A nanobody against the bacterial adapter protein ClpS

The surface this nanobody covered on ClpS, the adapter of the ATP-dependent Clp protease, had two parts: a helical face mixing hydrophobic and polar side chains, and a neighbouring loop with acidic residues and accessible backbone. All structures and outcomes here were computed from a model and, though plausible, were never checked by experiment.

The target sequence: METIDNAATARLSDPRPRATGDDAERGPGRDEGVAIAPAKPKLKRPPLYRVILLNDDYTPMEFVVEVLERFFSMNRDKATQVMLAVHTQGKGVCGIYPRDIAETKAAQVNQCAKEHQHPLLCEVEPAQDDEE

The starting nanobody: QVQLVETGGGLVQAGGSLRLSCAASGNISDILILGWFRQAPGKQRELVAAILRDGGTIYADSVKGRFTISRDNTKGSVYLQMNSLKPEDTAVYYCAALLEPPSGKKKLYWGRGTQVTVSS

A model of the two together, with the target as the first chain:
Amino acid sequence: METIDNAATARLSDPRPRATGDDAERGPGRDEGVAIAPAKPKLKRPPLYRVILLNDDYTPMEFVVEVLERFFSMNRDKATQVMLAVHTQGKGVCGIYPRDIAETKAAQVNQCAKEHQHPLLCEVEPAQDDEE
Amino acid sequence: QVQLVETGGGLVQAGGSLRLSCAASGNISDILILGWFRQAPGKQRELVAAILRDGGTIYADSVKGRFTISRDNTKGSVYLQMNSLKPEDTAVYYCAALLEPPSGKKKLYWGRGTQVTVSS
Repeated sequence: METIDNAATARLSDPRPRATGDDAERGPGRDEGVAIAPAKPKLKRPPLYRVILLNDDYTPMEFVVEVLERFFSMNRDKATQVMLAVHTQGKGVCGIYPRDIAETKAAQVNQCAKEHQHPLLCEVEPAQDDEE
Repeated sequence: QVQLVETGGGLVQAGGSLRLSCAASGNISDILILGWFRQAPGKQRELVAAILRDGGTIYADSVKGRFTISRDNTKGSVYLQMNSLKPEDTAVYYCAALLEPPSGKKKLYWGRGTQVTVSS
């Protein structure tokens, strides 16, 4: 008659999905002392994202270089190399950051392009740490 | 509207030198960047060196100190002096011109390429 062996996992009257099942409701900060780390999962770094520029036929090349210098701290030599990669490969990587930072930088670039009436687009995509 | 013709490729021993030339013809007044890219088998085409209209030069890290780009300002020709060649420099070398005309649409032109082979 004991259907609840993992005491933490009461499933019943309580909303124990809980259970140990998904421990969100028993989050560590709440009943912390007994959390058992299972066998350590594969180590994961924080998710990282690439910020990329997409090629277009009309944004002036000097504008692209200035954006790379200003928002990604490139010197002119590197910024020009990335701008050439955008043209020759259709897109170029501006940098790799945690998601919040990557999204902020893409938004800054896109706003700057709108303000100067250029069609330049800057996007964020996952870096490939978790797909290969 | 721009044609690019490369010459000067060939076979050379490691440590040797070659000089590539690229003749640009056609509507060359709008060329903003003129330079060299290379593609080894199985790899993406990559920048080697370029020269901007204002005379500024750019080099890939792998060739700095060994290669020198120069331009004849009156003819739209560009040259690549390649010294201290290594087997990993083996590739097809392409001349490229990036135009930015005042009325707008950017255009990138490529030559047909010239083979450079560096033997050990």

Numbering runs sequentially along each chain, not by an antibody scheme. At the start, the nanobody's CDR1, CDR2 and framework lay against target Met61 and the helical stretch from Thr80 to Thr88. CDR3 reached from there to the target loop, Asp56 to Pro60. This nanobody served as the current lead.

The first design put tyrosine in place of Ile33, asparagine in place of Ile58 and isoleucine in place of Glu100, and it underperformed badly in silico. The original isoleucines had covered target Leu84, Thr80 and Gln81, while Glu100 had hydrogen-bonded to the backbone of target Met61. The variant could not be placed reliably, and no single edit could be blamed.

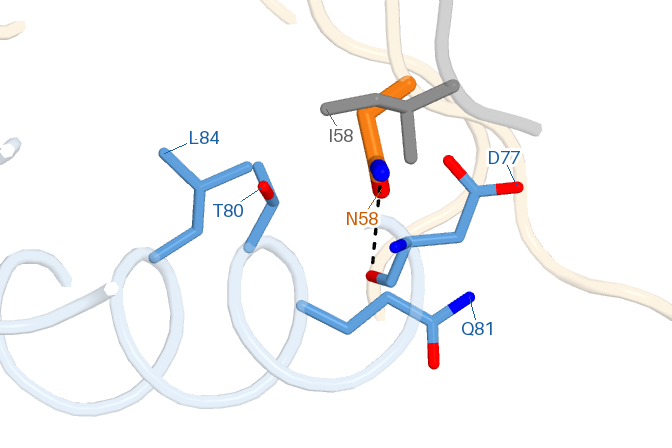
Asparagine in place of Ile58 near target Asp77, Thr80, Gln81 and Leu84, with the old side chain gray, the new one orange and target residues blue. Dashes in these pictures mark polar contacts in a single prediction; the text counts only contacts that most of the models share.

With tryptophan in place of Lys105 in CDR3, the modelled interface deteriorated sharply. The lysine had rested against target Asp57 and Tyr58, forming a salt bridge with the aspartate. Tryptophan cannot supply that charge, which may be why no dependable binding mode emerged.

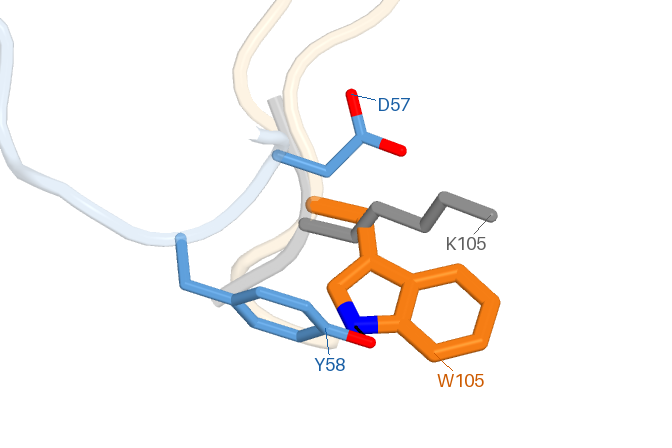
Tryptophan in place of Lys105, beside target Asp57 and Tyr58.

Isoleucine in place of Leu32 and leucine in place of Ile33 left the design level with the current lead. These CDR1 isomers kept their respective contacts with target Met61 and Leu84. Binder Leu33 and Leu52 also reached Met61, and binder Leu98 met target Met83, but the added contacts brought no advantage and the edits were dropped.

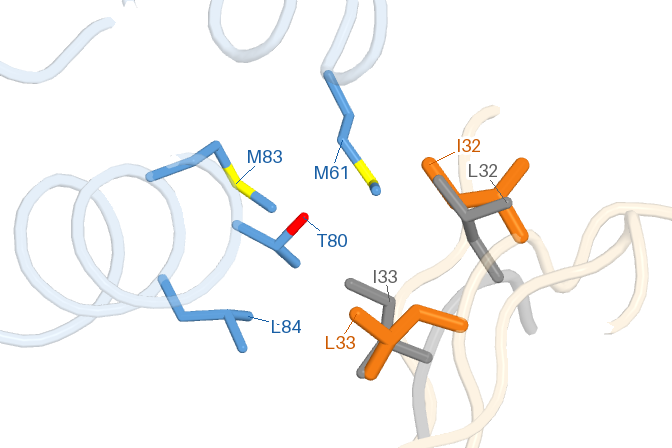
Isoleucine in place of Leu32 and leucine in place of Ile33, near target Met61, Met83 and Leu84.

A design with arginine in place of Glu100, aspartate in place of Pro101 and asparagine in place of Lys106 outperformed the current lead in silico. Arg100 stayed against target Pro60, with a hydrogen bond to the backbone of target Tyr58 instead of Met61. Asn106 kept the bonds to the backbone of target Asp57 and Thr59, gave up Asp56 and Tyr58, and gained Met61. Position 101 had no lasting contact in either form. A closer fit to the loop was plausible, though credit could not be divided. All three CDR3 edits were carried forward.

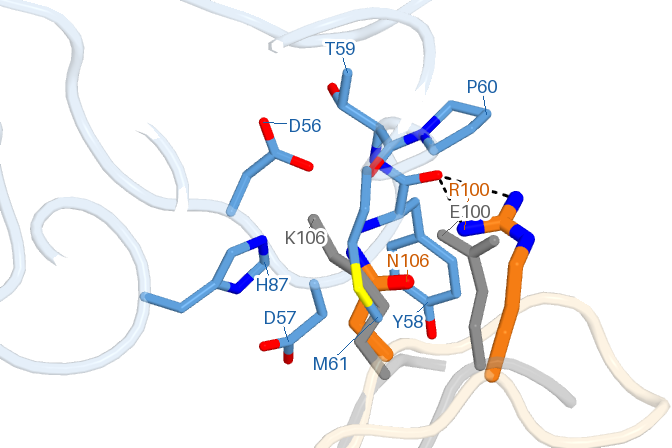
Arginine in place of Glu100 and asparagine in place of Lys106, with target Asp56 to Met61 and His87.

Serine in place of Gly56 and valine in place of Ile58, both in CDR2, improved the modelled interface. Position 56 remained without a steady partner, while the shorter valine kept target Thr80 and exchanged Gln81 for Asp77. Elsewhere, binder Lys64 formed a salt bridge with target Asp77, and binder Leu98 reached target Leu84, suggesting that the nanobody had settled differently on the helix. Both edits joined the current lead.

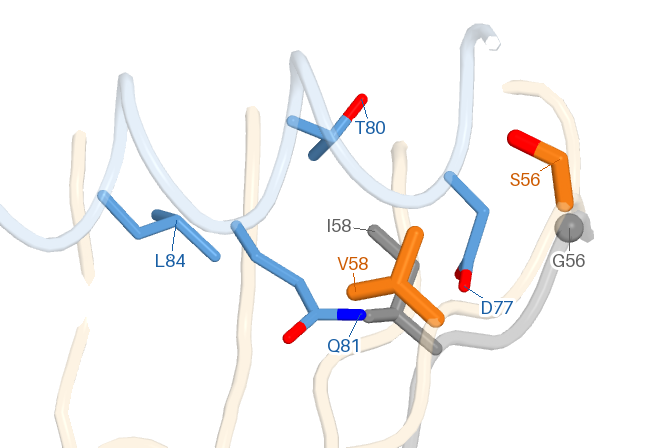
Serine in place of Gly56 and valine in place of Ile58, with target Asp77, Thr80 and Gln81.

Tyrosine in place of Leu34, phenylalanine in place of Leu52 and glycine in place of Ser103 gave a design far inferior by the score. Phe52 leaned more fully on target Thr80, Gly103 grazed target Tyr58, and position 34 still made no regular contact. These small shifts did not explain the loss.

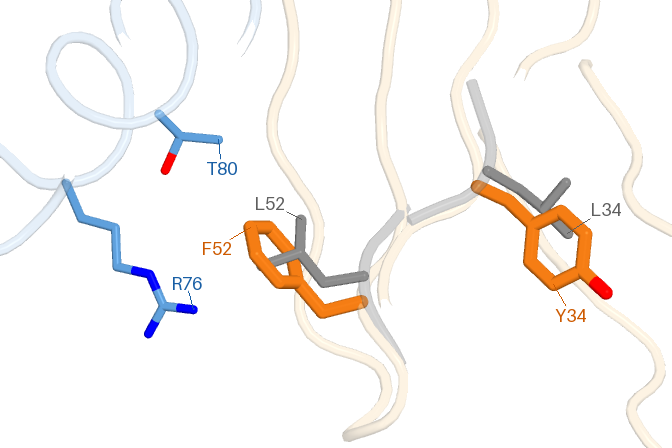
Phenylalanine in place of Leu52 and tyrosine in place of Leu34, with target Arg76 and Thr80.

Next came proline in place of Tyr59, arginine in place of Leu98 and glycine in place of Leu99, and the modelled interface deteriorated severely. Binder Tyr59 had bonded through its backbone to target Gln81, Leu98 had sat among target Met61, Leu84 and His87, and Leu99 had brushed Met61. The variant found no convincing position. A charge in that largely hydrophobic patch was one possible cause, and altered backbone flexibility another.

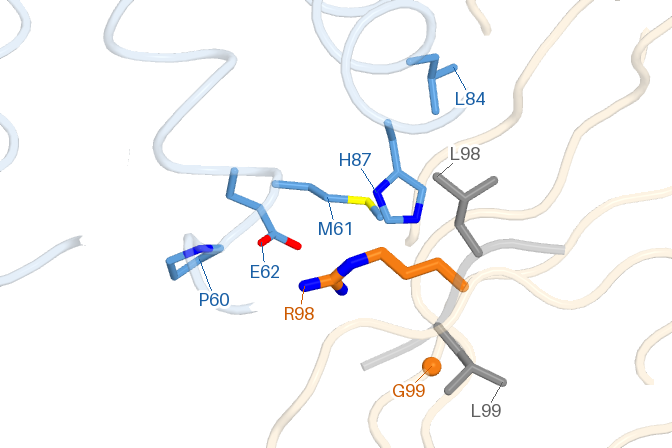
Arginine in place of Leu98 and glycine in place of Leu99, near target Met61, Leu84 and His87.

The design with glutamine in place of Ile33 and tryptophan in place of Leu108 greatly underperformed in silico. The old side chains had lain on target Leu84 and Thr88, respectively, but the new complex was too uncertain to read. Either added polarity or added bulk could have spoiled the fit.

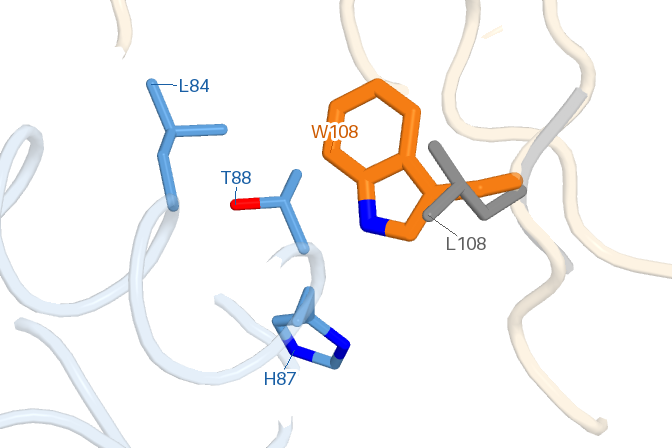
Tryptophan in place of Leu108, overlaid on the earlier design's pose, with target Leu84, His87 and Thr88.

Serine in place of Thr57 in CDR2 was inferior by the score. Both residues only skimmed target Asp77, but binder Leu98 lost touch with target Leu84. The cost of removing a methyl group therefore seemed indirect.

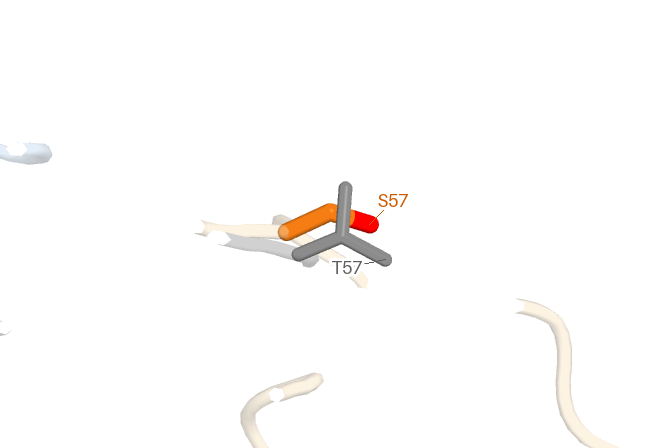
Serine in place of Thr57, with no target residue near enough to draw.

With lysine in place of Arg100, the design underperformed by a wide margin in silico. Lysine merely grazed target Tyr58, losing arginine's hydrogen bond there and its contact with target Pro60. Binder Leu98 again parted from target Leu84. Since the charge was unchanged, the reach and bonding geometry of the guanidinium group probably mattered.

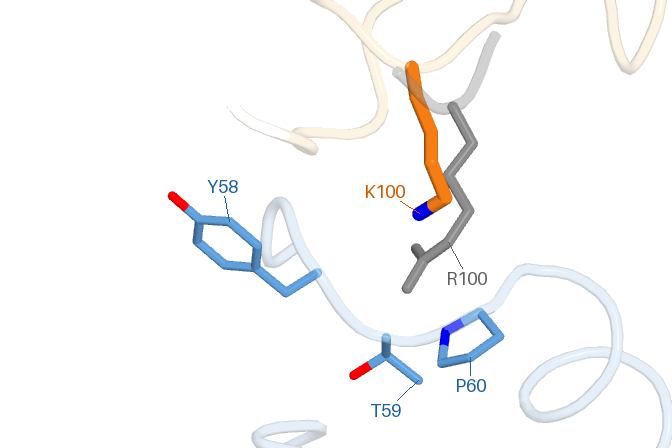
Lysine in place of Arg100, beside target Tyr58, Thr59 and Pro60.

Tyrosine in place of Leu108 in CDR3 made the modelled interface deteriorate steeply. Leucine had fitted against target Thr88, whereas tyrosine hardly reached target His87, and binder Leu98 lost both target Leu84 and His87. The ring may have been too large, which would also fit the earlier tryptophan design.

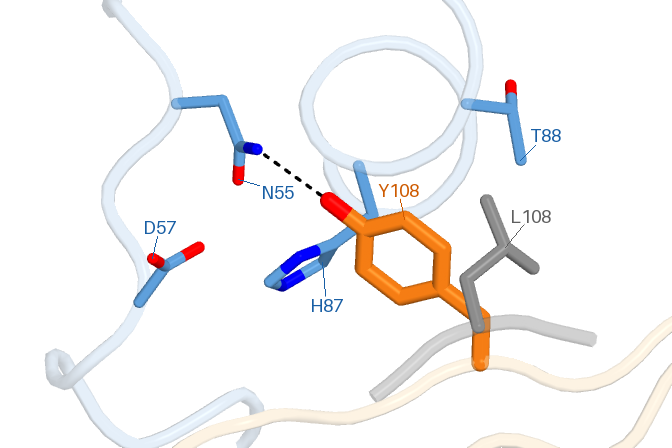
Tyrosine in place of Leu108, with target Asn55, Asp57, His87 and Thr88.

Phenylalanine in place of Leu98 in CDR3 was superior by the score. It retained leucine's contacts with target Met61, Leu84 and His87 and extended to Thr88. The broader hydrophobic side chain seemed to fill this patch more completely, and the design became the current lead.

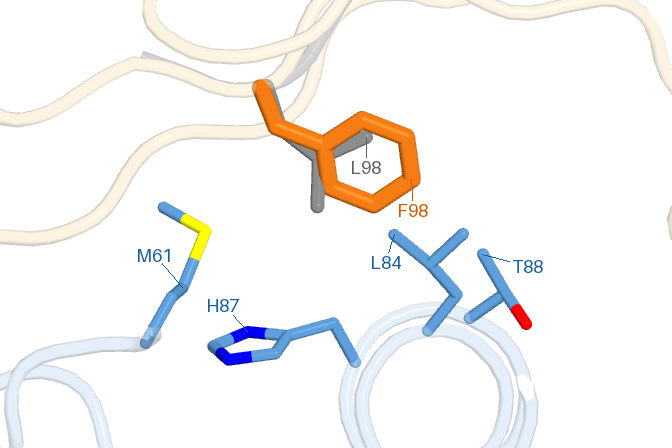
Phenylalanine in place of Leu98, among target Met61, Leu84, His87 and Thr88.

Valine in place of Ile31, together with leucine in place of Phe98, underperformed heavily in silico. Position 31 had no stable contact either way, while Leu98 held target Met61 and His87 but let go of Leu84 and Thr88. A new salt bridge from binder Asp54 to target Arg76 did not compensate. Losing the ring probably contributed, although the valine might have too.

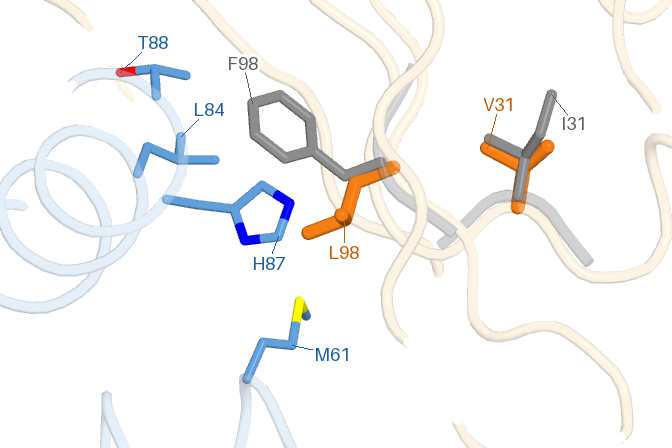
Leucine in place of Phe98 and valine in place of Ile31, with target Met61, Leu84, His87 and Thr88.

With tyrosine in place of Val58, the modelled interface deteriorated. The ring kept valine's contacts with target Asp77 and Thr80 and added Arg76, so the contacts offered no clear reason.

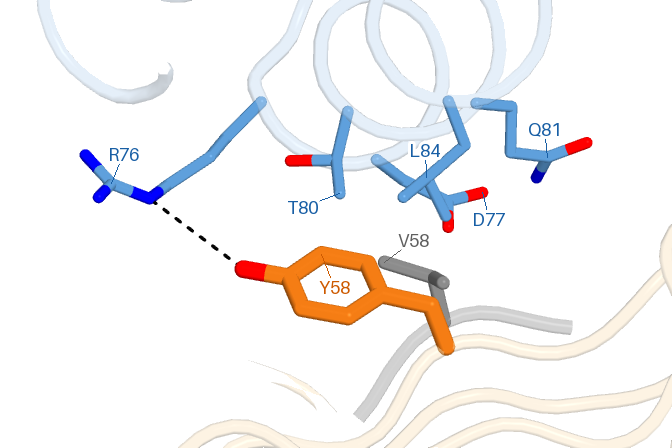
Tyrosine in place of Val58, near target Arg76, Asp77 and Thr80.

Glutamate in place of Ile33 and glutamine in place of Leu108 proved far inferior by the score. Glu33 only brushed target Met83 and Leu84, where isoleucine had rested on Leu84. Gln108 traded contact with target Thr88 for a hydrogen bond to the backbone of His87, and binder Leu32 regained target Met61. Those gains apparently could not replace the lost hydrophobic packing.

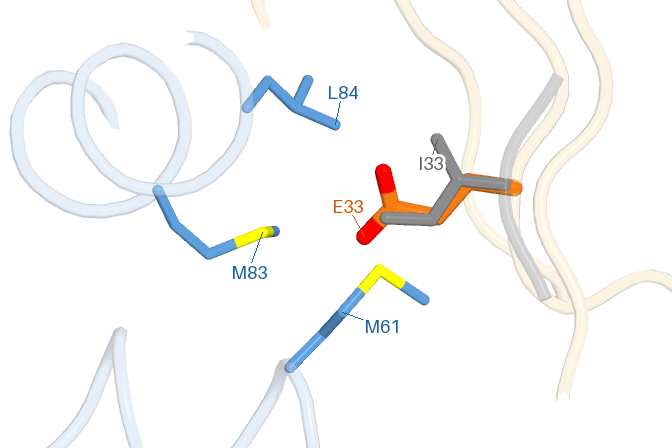
Glutamate in place of Ile33, near target Met61, Met83 and Leu84.

The best design overall was the one that introduced Phe98, and it also carried Ser56, Val58, Arg100, Asp101 and Asn106. It far outperformed the start in silico, with a confidently predicted interface.

Its sequence: QVQLVETGGGLVQAGGSLRLSCAASGNISDILILGWFRQAPGKQRELVAAILRDGSTVYADSVKGRFTISRDNTKGSVYLQMNSLKPEDTAVYYCAAFLRDPSGKNKLYWGRGTQVTVSS

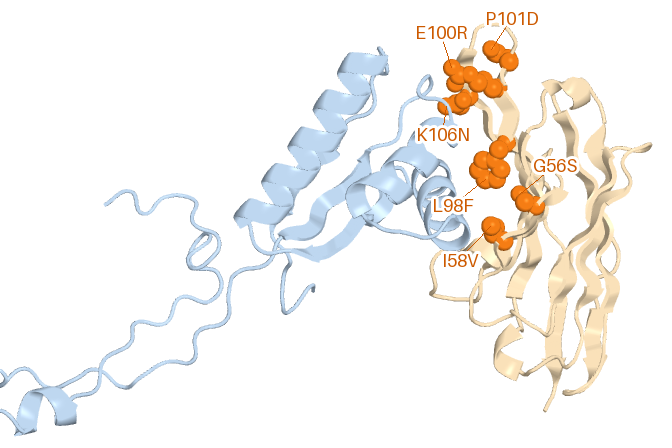
The final complex, with the target pale blue, the binder pale orange and side chains that differ from the start as orange spheres.

On the helical face of ClpS, the predictions favored hydrophobic cover: phenylalanine at binder position 98 among target Met61, Leu84, His87 and Thr88, isoleucine or leucine at 33, and leucine at 108. Framework Phe37, Leu47 and Trp110, never varied, completed that surface. Near target Asp77, the preferred design had a compact valine at 58 and a salt bridge from Lys64. Along the acidic loop, the predictions favored binder Lys105 paired with target Asp57, and Arg100 and Asn106 bonded to the target backbone. They disfavored lysine at 100, tryptophan at 105, serine at 57 and tyrosine at 58 or 108. Polar or charged residues at 33, 98 and 108 also fared poorly, though these were tried only alongside other edits.